A glutamine projects from a helix of the bacterial ribonuclease VapC, flanked by leucine, isoleucine and methionine. The binder facing this patch is an antibody Fv. Nothing here rests on a binding measurement; every structure and effect is predicted.

The target sequence: MENRVVIDTSVFLAILLQENDAKQYRQALLDIHKALVSSATMVEMYIVVSHRLGAEGIILLNQMLASDLFEVKSVTPEQAEIAQNGYLRYGKGRDPAGLNFGDLFSYALAKQEDLPLLFKGFDFSKTDLQSAL

The starting design: VH: QVQLVESGGVVVQPGGSLRLSCAASGFTFRYVFMHWVRQAPGKGLEWVSLISDQGEYSHYSDSVKGRFTISRDNSKNSLYLQMNSLRTEDTALYYCAKFQNYVGGKDYIDAWGQGTLVTVSS VL: QSVLTQPPSASGTPGQRVTISCSGSSANIFLLFANWYQHLPGTAPKLLIYSRRKRASGVPDRFSGSKSGTSASLAISGLQSEDEADYYCAALDGNARYVFGGGTKLTVL

A model of the two together, with the target as the first chain:
């Protein structure tokens, strides 16, 4: 069976910024067959990486996203409905999980695909998603 | 047919300067990131530098940073390497090399020239 | 300084399978996407494998790429005399520099 996960922006940032906790996320990526990425998450990553790391970060991000380890998935109307329901249940200002706009696309993809999510931080841990870590 | 033709390699003294050129044809040069890669006698390949398709970004190996400057002239389909403060360890065959012409971060080289020899000796 | 380590030499007889390794820092995730080049001295290098396991156009399927941990591997099955060459892995490092391995001289006995 393939080991497949959905990956959130927070993990890409931890790896690209070489944060103190990046080792566990690098190890998780070594152990998976495929990481699914929402196309909305991809847009968010380009914006954040461009701002934080400039051209060097964009070069590295592009190489990761073009590889066969990652599969970029379109945002569908079904995913938009899942994201809406995710916001009603877990959204910022409504629940301790506090999912923001960008988080909802990772949430929706993981729910639609019935896959665990690879993420950094506390927000997703308070949702109904399984952690890939 | 993709062609990359390097020129300008000569014998030069340590501390000297030299400019290499690469003439490109057979593809749309202004859409393509370009590299310099070198091979010292008896050694392996060493990446030297890259430049983005419009020249807005360039990057260097630690061994040449501060001494070498990569540049391009898209109107002449030409790539350049200005080499200053040359050292004997810069002696190598210098290849002009083309990245895959694709937006989206391809990091591999799919065409190379035959190289131009730079010899740094007194 | 990022370093990619390859064995300096490898050998095999025609028909055998040969594997060439490429290793670097465990912090360098970009080794998962290593490229492989074949180089016959006196000629231009040739791309064999990109993004770990994708074959370049015209490369026979007896060439394959794989990984083990942060190490990349090139395998050549059904070894042929024309496979005698230098082989280089390459990858980005964490500072967006392109790095070649030291090269492996493959001898076909």
């Amino acid at each position: 069976m393939e080991n497949r996960v959905v990956i959130d922006t927070s993990v890409f940032l931890a790896i690209l910024l070489q944060e103190n906790d990046a080792k566990q996320y690098r190890q998780a990526l070594l152990d998976i067959h495929k990481a699914l990425v929402s196309s909305a998450t991809m847009v968010e990553m380009y914006i954040v990486v461009s701002h934080r790391l400039g051209a060097e970060g964009i070069i590295l991000l592009n190489q990761m996203l073009a590889s066969d380890l990652f599969e970029v998935k379109s945002v569908t109307p079904e995913q938009a409905e899942i994201a809406q329901n995710g916001y009603l249940r877990y959204g910022k200002g409504r629940d301790p999980a506090g999912l923001n706009f960008g988080d909802l696309f990772s949430y929706a993809l993981a729910k639609q695909e019935d896959l665990p999510l690879l993420f950094k931080g506390f927000d997703f841990s308070k949702t109904d998603l399984q952690s890939a870590l | 047919q993709v062609q990359l033709v390097e020129s300008g390699g000569v014998v030069v003294q340590p501390g000297g300067s030299l400019r290499l050129s690469c003439a490109a044809s057979g593809f749309t040069f202004r859409y393509v990131f370009m590299h310099w890669v070198r091979q010292a006698p008896g050694k392996g390949l060493e990446w030297v530098s890259l430049i983005s398709d419009q020249g807005e970004y360039s990057h260097y190996s630690d061994s040449v940073k501060g001494r070498f400057t990569i540049s391009r002239d898209n109107s002449k389909n030409s790539l350049y390497l200005q080499m200053n403060s040359l050292r004997t360890e810069d002696t190598a065959l210098y290849y002009c090399a083309k990245f895959q012409n694709y937006v989206g971060g391809k990091d591999y080289i799919d065409a190379w020239g035959q190289g131009t020899l730079v010899t740094v000796s007194s | 300084q990022s370093v990619l380590t390859q064995p300096p030499s490898a050998s095999g007889t025609p028909g055998q399978r040969v594997t060439i390794s490429c290793s670097g820092s465990s912090a360098n995730i970009f080794l998962l996407f290593a490229n492989w080049y074949q180089h016959l001295p006196g000629t231009a290098p040739k791309l064999l494998i990109y993004s770990r396991r994708k074959r370049a156009s015209g490369v026979p399927d007896r060439f394959s790429g794989s990984k083990s941990g942060t190490s990349a591997s090139l395998a050549i099955s059904g070894l042929q005399s024309e496979d005698e060459a230098d082989y280089y892995c390459a990858a980005l490092d964490g500072n967006a520099r392109y790095v070649f391995g030291g090269g492996t001289k493959l001898t076909v006995l």

Numbering runs sequentially along each chain, without an antibody scheme. Binder residues are marked heavy-chain or light-chain, and unmarked residues are the target's. Each variant is built on the incumbent, the best design so far, and compared with it.

Light-chain G94R replaces a CDR-L3 glycine that grazes Gln18 and Leu60. Which way does binding move? Predicted binding deteriorates, and the incumbent stays. The variant has no reliable pose, so contacts cannot explain this, though a long, charged side chain may sit poorly beside Leu60.

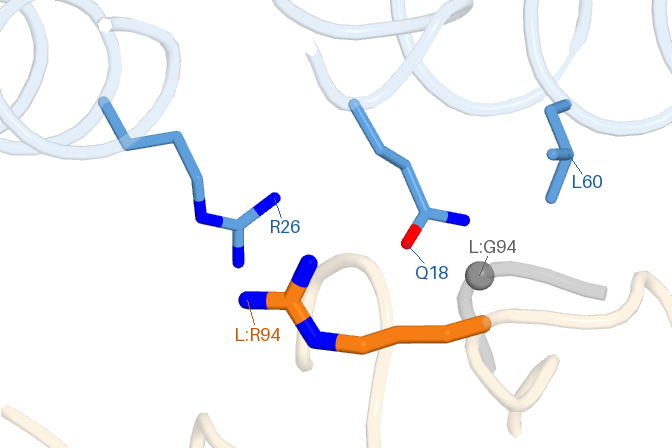
Light-chain G94R with target Gln18, Arg26 and Leu60, showing the old side chain in gray, the new in orange and the target's residues in blue. Only one of the repeated predictions is pictured each time, with dashes for its possible hydrogen bonds; the description keeps to bonds found in a majority of the models.

Light-chain F30L alters a CDR-L1 phenylalanine resting on Leu60, Gln63 and Met64. Does it weaken the interaction? Yes, by prediction, and the swap is dropped. No dependable pose emerges. Leucine is still hydrophobic but may fill too little of the ring's space.

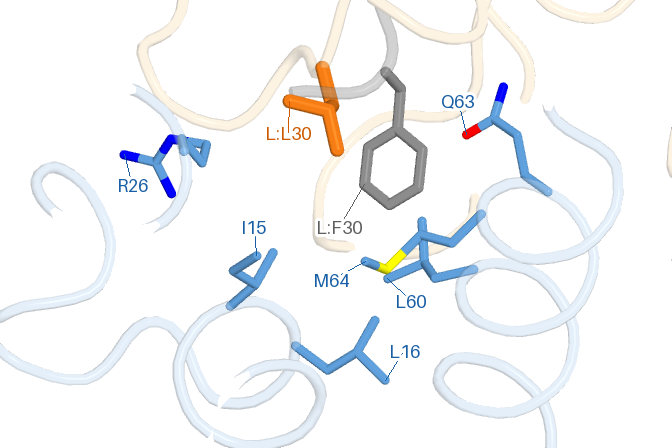
Light-chain F30L with target Leu60, Gln63 and Met64.

Light-chain F30V+K54S changes that same ring and a CDR-L2 lysine that brushes Ala66 and Asp68. Does the pair favour binding or disfavour it? It is predicted to disfavour it and is set aside. With the pose uncertain, neither the lost bulk nor the lost charge can be singled out.

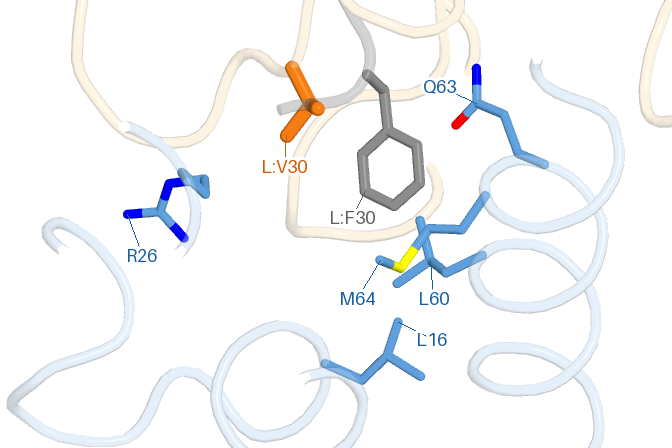
Light-chain F30V with target Leu60, Gln63 and Met64.

Light-chain S51K+D93L replaces a CDR-L2 serine lightly touching Ser67 and Asp68, and a CDR-L3 aspartate just reaching Leu60. True or false: this variant binds less tightly than the incumbent. True, as modelled, so it is discarded. Lysine near an acid and leucine near a leucine sound complementary, but there is no trustworthy pose to show what goes amiss.

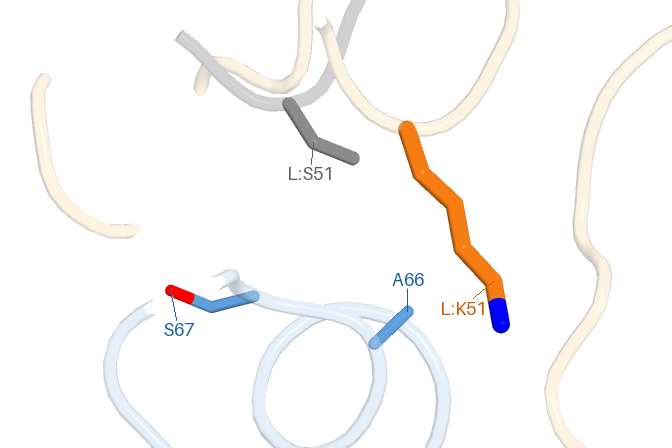
Light-chain S51K with target Ala66 and Ser67.

Light-chain R53K changes a CDR-L2 arginine that lies against Asp68 in a salt bridge. In which direction does binding shift? Predicted binding is about the same, and the incumbent holds. The lysine hardly reaches Asp68, and light-chain Arg52 also loses its bridge there. These charge pairs therefore seem to contribute little, as is common in exposed places.

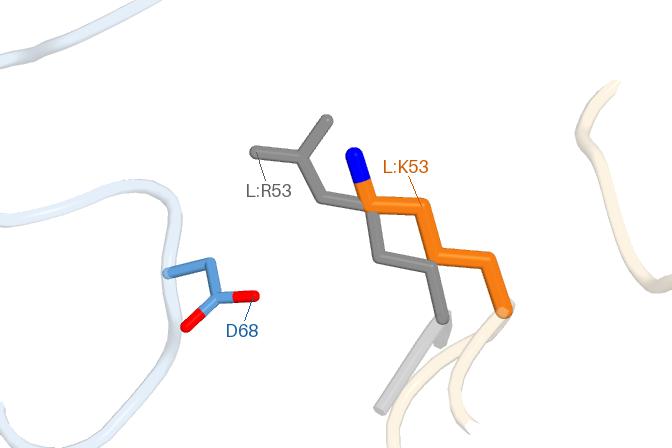
Light-chain R53K with target Asp68.

Heavy-chain D107Y replaces a CDR-H3 aspartate that touches and hydrogen-bonds to Gln63. Is the interaction weakened? No, it is predicted to tighten greatly, and this variant becomes the incumbent. Tyrosine gives up the hydrogen bond but lies against both Ile59 and Gln63. Covering that helical surface with a ring probably pays better than holding a charge against it.

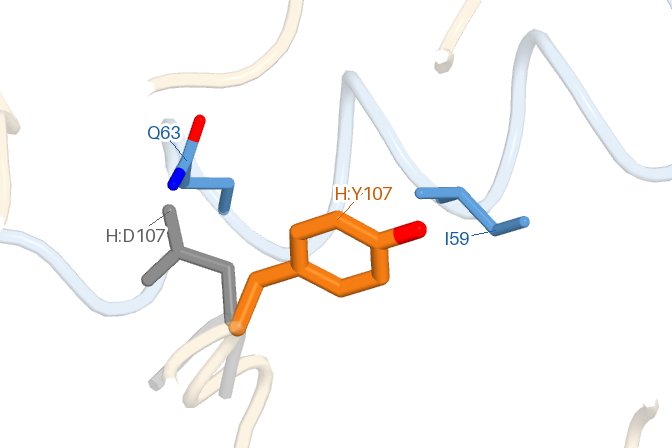
Heavy-chain D107Y with target Ile59 and Gln63.

Heavy-chain G105N + light-chain F30S changes a CDR-H3 glycine skimming Asn62, Gln63 and Ala66, and the phenylalanine now on Leu60 and Met64. Is binding favoured or disfavoured? Strongly disfavoured, in the prediction, and the pair is dropped. The pose is unreliable. Serine may forfeit hydrophobic contact, or asparagine may crowd a tight loop.

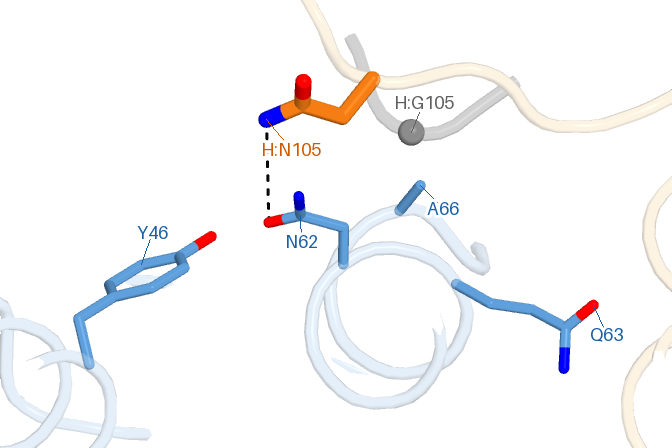
Heavy-chain G105N with target Asn62, Gln63 and Ala66.

Light-chain R52N+G94L replaces an arginine salt-bridged to Asp68 and the glycine near Gln18 and Leu60. True or false: the variant holds the target less tightly. False; it is predicted to bind more tightly and takes over as incumbent. Light-chain Asn52 makes no steady contact, while light-chain Leu94 meets Ile15 and Gln18, hydrogen-bonding to the latter through its backbone.

The pose also shifts. Light-chain Ser26 and Ala27 engage Arg26 as light-chain Ile29 leaves it, and heavy-chain Tyr57 leaves Ala55 and Ile59. Leucine may suit this partly hydrophobic spot better than arginine did, but neither swap is tested alone.

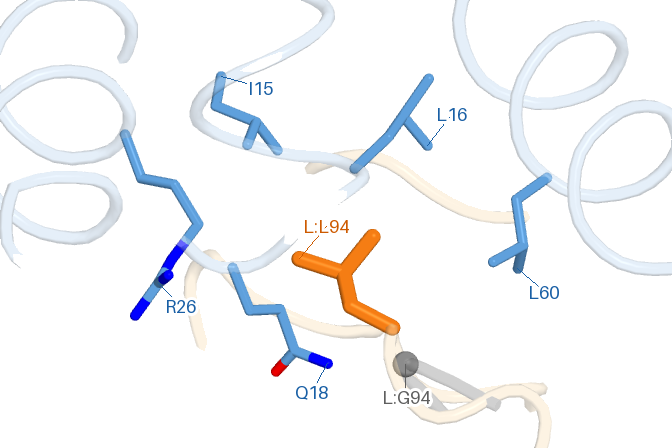
Light-chain G94L with target Ile15, Gln18 and Leu60.

Light-chain F30E changes a ring that, in the shifted pose, sits on Leu29, Leu30 and Leu69. Which way does binding go? Downward, by prediction, so the incumbent remains. Glutamate touches Arg26 and Leu30 and hydrogen-bonds to the Leu30 backbone, but abandons Leu29 and Leu69. A charged group is probably poor cover for this leucine cluster.

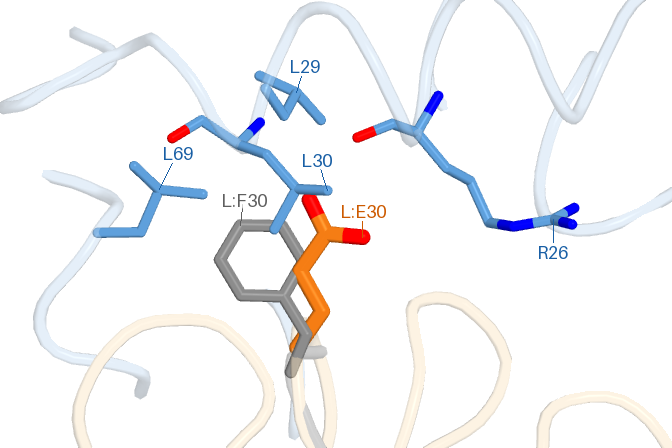
Light-chain F30E with target Arg26, Leu29, Leu30 and Leu69.

Light-chain F30V+F33H alters that ring again, along with a CDR-L1 phenylalanine that lies on Gln63 and Ala66 and bonds to Gln63 through its own backbone. Does this weaken the interaction? Yes, the predicted loss is large, and the pair is rejected. Histidine keeps those neighbours, adds Ser67 and bonds to the Gln63 backbone. Valine reaches only Leu30, and light-chain Ser26 lets go of Arg26. The uncovered leucines are a plausible cause, though histidine may share the blame.

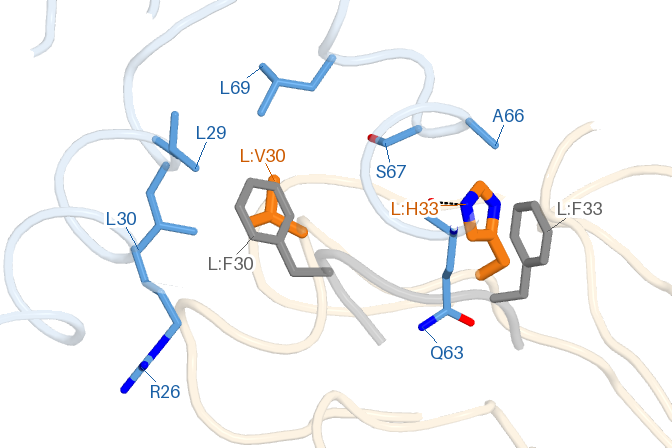
Light-chain F30V+F33H with target Leu29, Leu30, Gln63, Ser67 and Leu69.

Heavy-chain Y107F + light-chain F33I changes the tyrosine, now against Ile59, Asn62 and Gln63 and hydrogen-bonded to Asn62, and the ring on Gln63 and Ala66. Does that favour binding or disfavour it? It is computed to disfavour it heavily, and the incumbent stands. Without the hydroxyl, heavy-chain Phe107 keeps only Ile59. The isoleucine retains its packing but not the backbone bond to Gln63. Lost polar contacts may explain the drop, though the swaps cannot be separated.

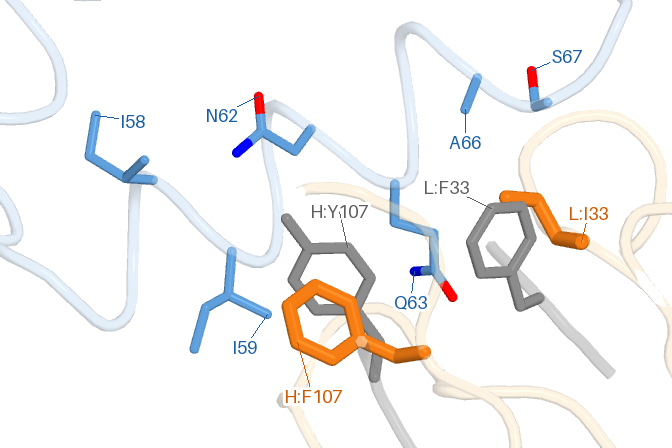
Heavy-chain Y107F + light-chain F33I with target Ile59, Asn62, Gln63 and Ala66.

Heavy-chain Y102M + light-chain L32Q replaces a CDR-H3 tyrosine on Ala55 and Ile59, and a CDR-L1 leucine on Leu60 and Gln63. True or false: binding is looser than the incumbent's. True, as predicted, and neither swap is kept. Methionine finds no stable contact, while glutamine hydrogen-bonds to Gln63 but leaves Leu60. The new bond apparently cannot repay the lost hydrophobic packing.

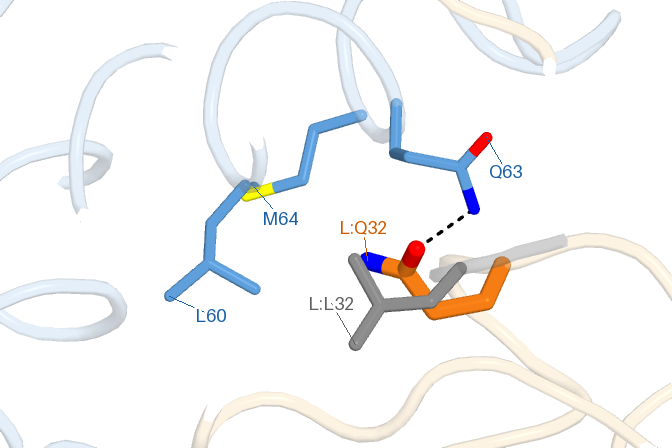
Light-chain L32Q with target Leu60, Gln63 and Met64.

Light-chain F33N changes only the ring on Gln63 and Ala66. In which direction does binding move? Predicted binding improves, making this the incumbent. Asparagine bonds to the Gln63 backbone and rests on Ser67. Light-chain Leu31 gains Ile15, and the backbone of light-chain Leu32 bonds to Gln63. A small amide seems suited to the helix end, where backbone groups are exposed. Histidine made a similar bond, but its partner swap obscures its effect.

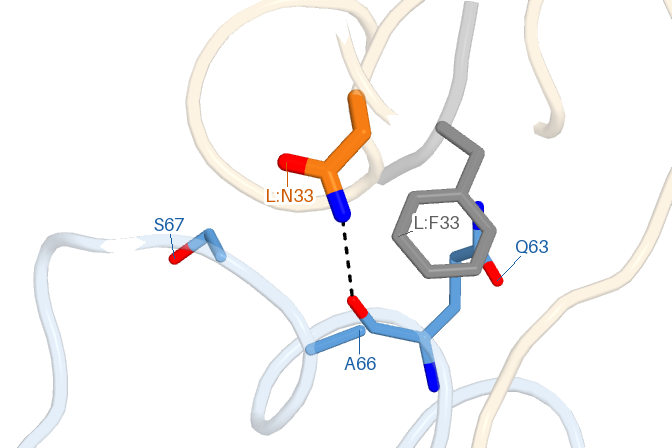
Light-chain F33N with target Gln63, Ala66 and Ser67.

Light-chain F30L returns, now with the phenylalanine on Leu29, Leu30 and Leu69. Does it weaken the interaction in this setting? Yes, in the model, and it is not adopted. Leucine reaches the same cluster, but light-chain Leu32 loses Leu60 and its backbone bond to Gln63. Despite gains elsewhere, the smaller side chain may leave the loop less well seated.

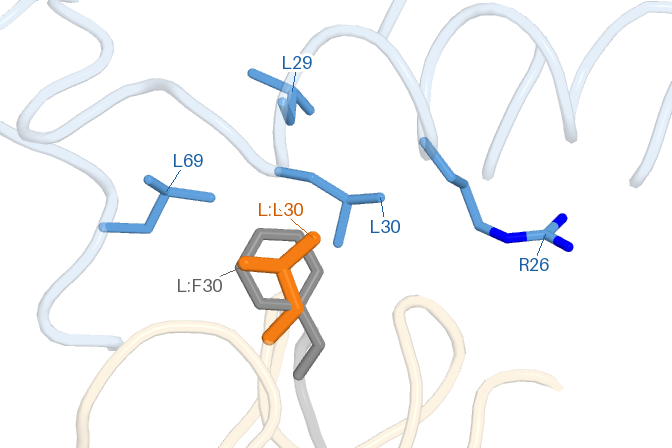
Light-chain F30L with target Leu29, Leu30 and Leu69.

Light-chain F30L+L32F pairs that swap with a change to the leucine that lies on Leu60 and Gln63 and bonds to Gln63 through its backbone. Is binding favoured or disfavoured? Favoured, by prediction, and the variant becomes the incumbent. Light-chain Leu30 covers the leucine cluster and Arg26, while light-chain Phe32 spans Leu60, Gln63 and Met64, the surface that light-chain Phe30 originally occupied. Since F30L alone loses ground, L32F accounts for the recovery, probably by filling that surface more fully. Whether F30L is needed remains untested.

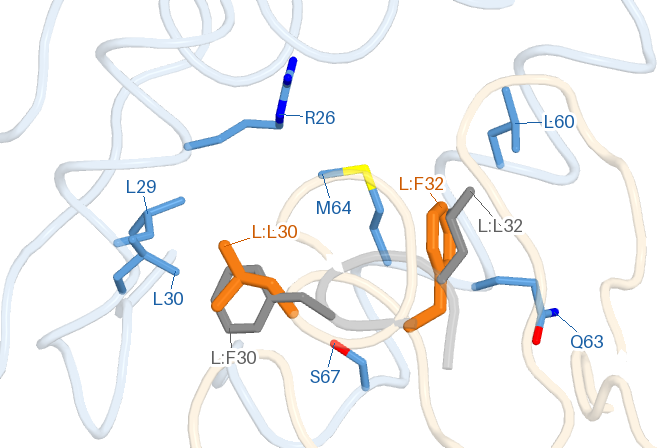
Light-chain F30L+L32F with target Leu29, Leu30, Leu60, Gln63 and Met64.

This variant is the overall best, carrying heavy-chain D107Y and light-chain F30L+L32F+F33N+R52N+G94L. It has a confidently modelled interface and is predicted to bind far better than the start.

Its sequence: VH: QVQLVESGGVVVQPGGSLRLSCAASGFTFRYVFMHWVRQAPGKGLEWVSLISDQGEYSHYSDSVKGRFTISRDNSKNSLYLQMNSLRTEDTALYYCAKFQNYVGGKYYIDAWGQGTLVTVSS VL: QSVLTQPPSASGTPGQRVTISCSGSSANILLFNANWYQHLPGTAPKLLIYSNRKRASGVPDRFSGSKSGTSASLAISGLQSEDEADYYCAALDLNARYVFGGGTKLTVL

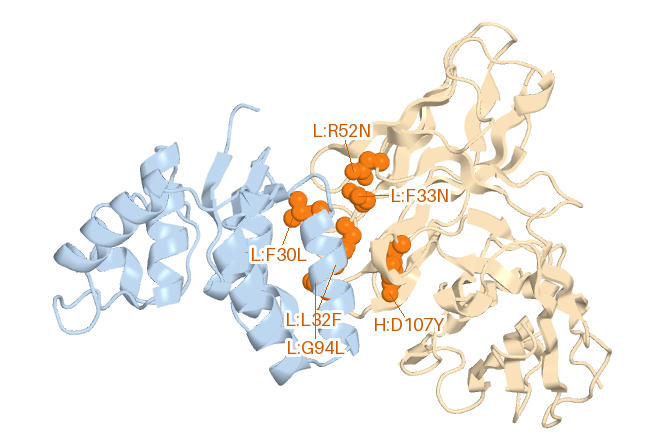
The final complex, with the target pale blue, the binder pale orange and side chains that differ from the start as orange spheres.

The predictions favour aromatic cover on the helix around Gln63: tyrosine at heavy-chain 107 over Ile59 and Gln63, and phenylalanine at light-chain 32 over Leu60 and Met64. Heavy-chain Tyr57 and Tyr102 also lie on Ile59. Light-chain 30 needs a sizeable hydrophobic side chain for Leu29, Leu30 and Leu69, with leucine succeeding only alongside light-chain Phe32. Leucine at light-chain 94 reaches Ile15, though its separate contribution is unknown.

Polar groups are favoured at the margins, notably asparagine at light-chain 33, which ends up bonding to the backbone of Ala66 and Asp68. Salt bridges to Asp68 appear to matter little. The predictions argue against small or charged residues at light-chain 30, arginine at light-chain 94, and giving up hydrophobic cover merely to gain a hydrogen bond.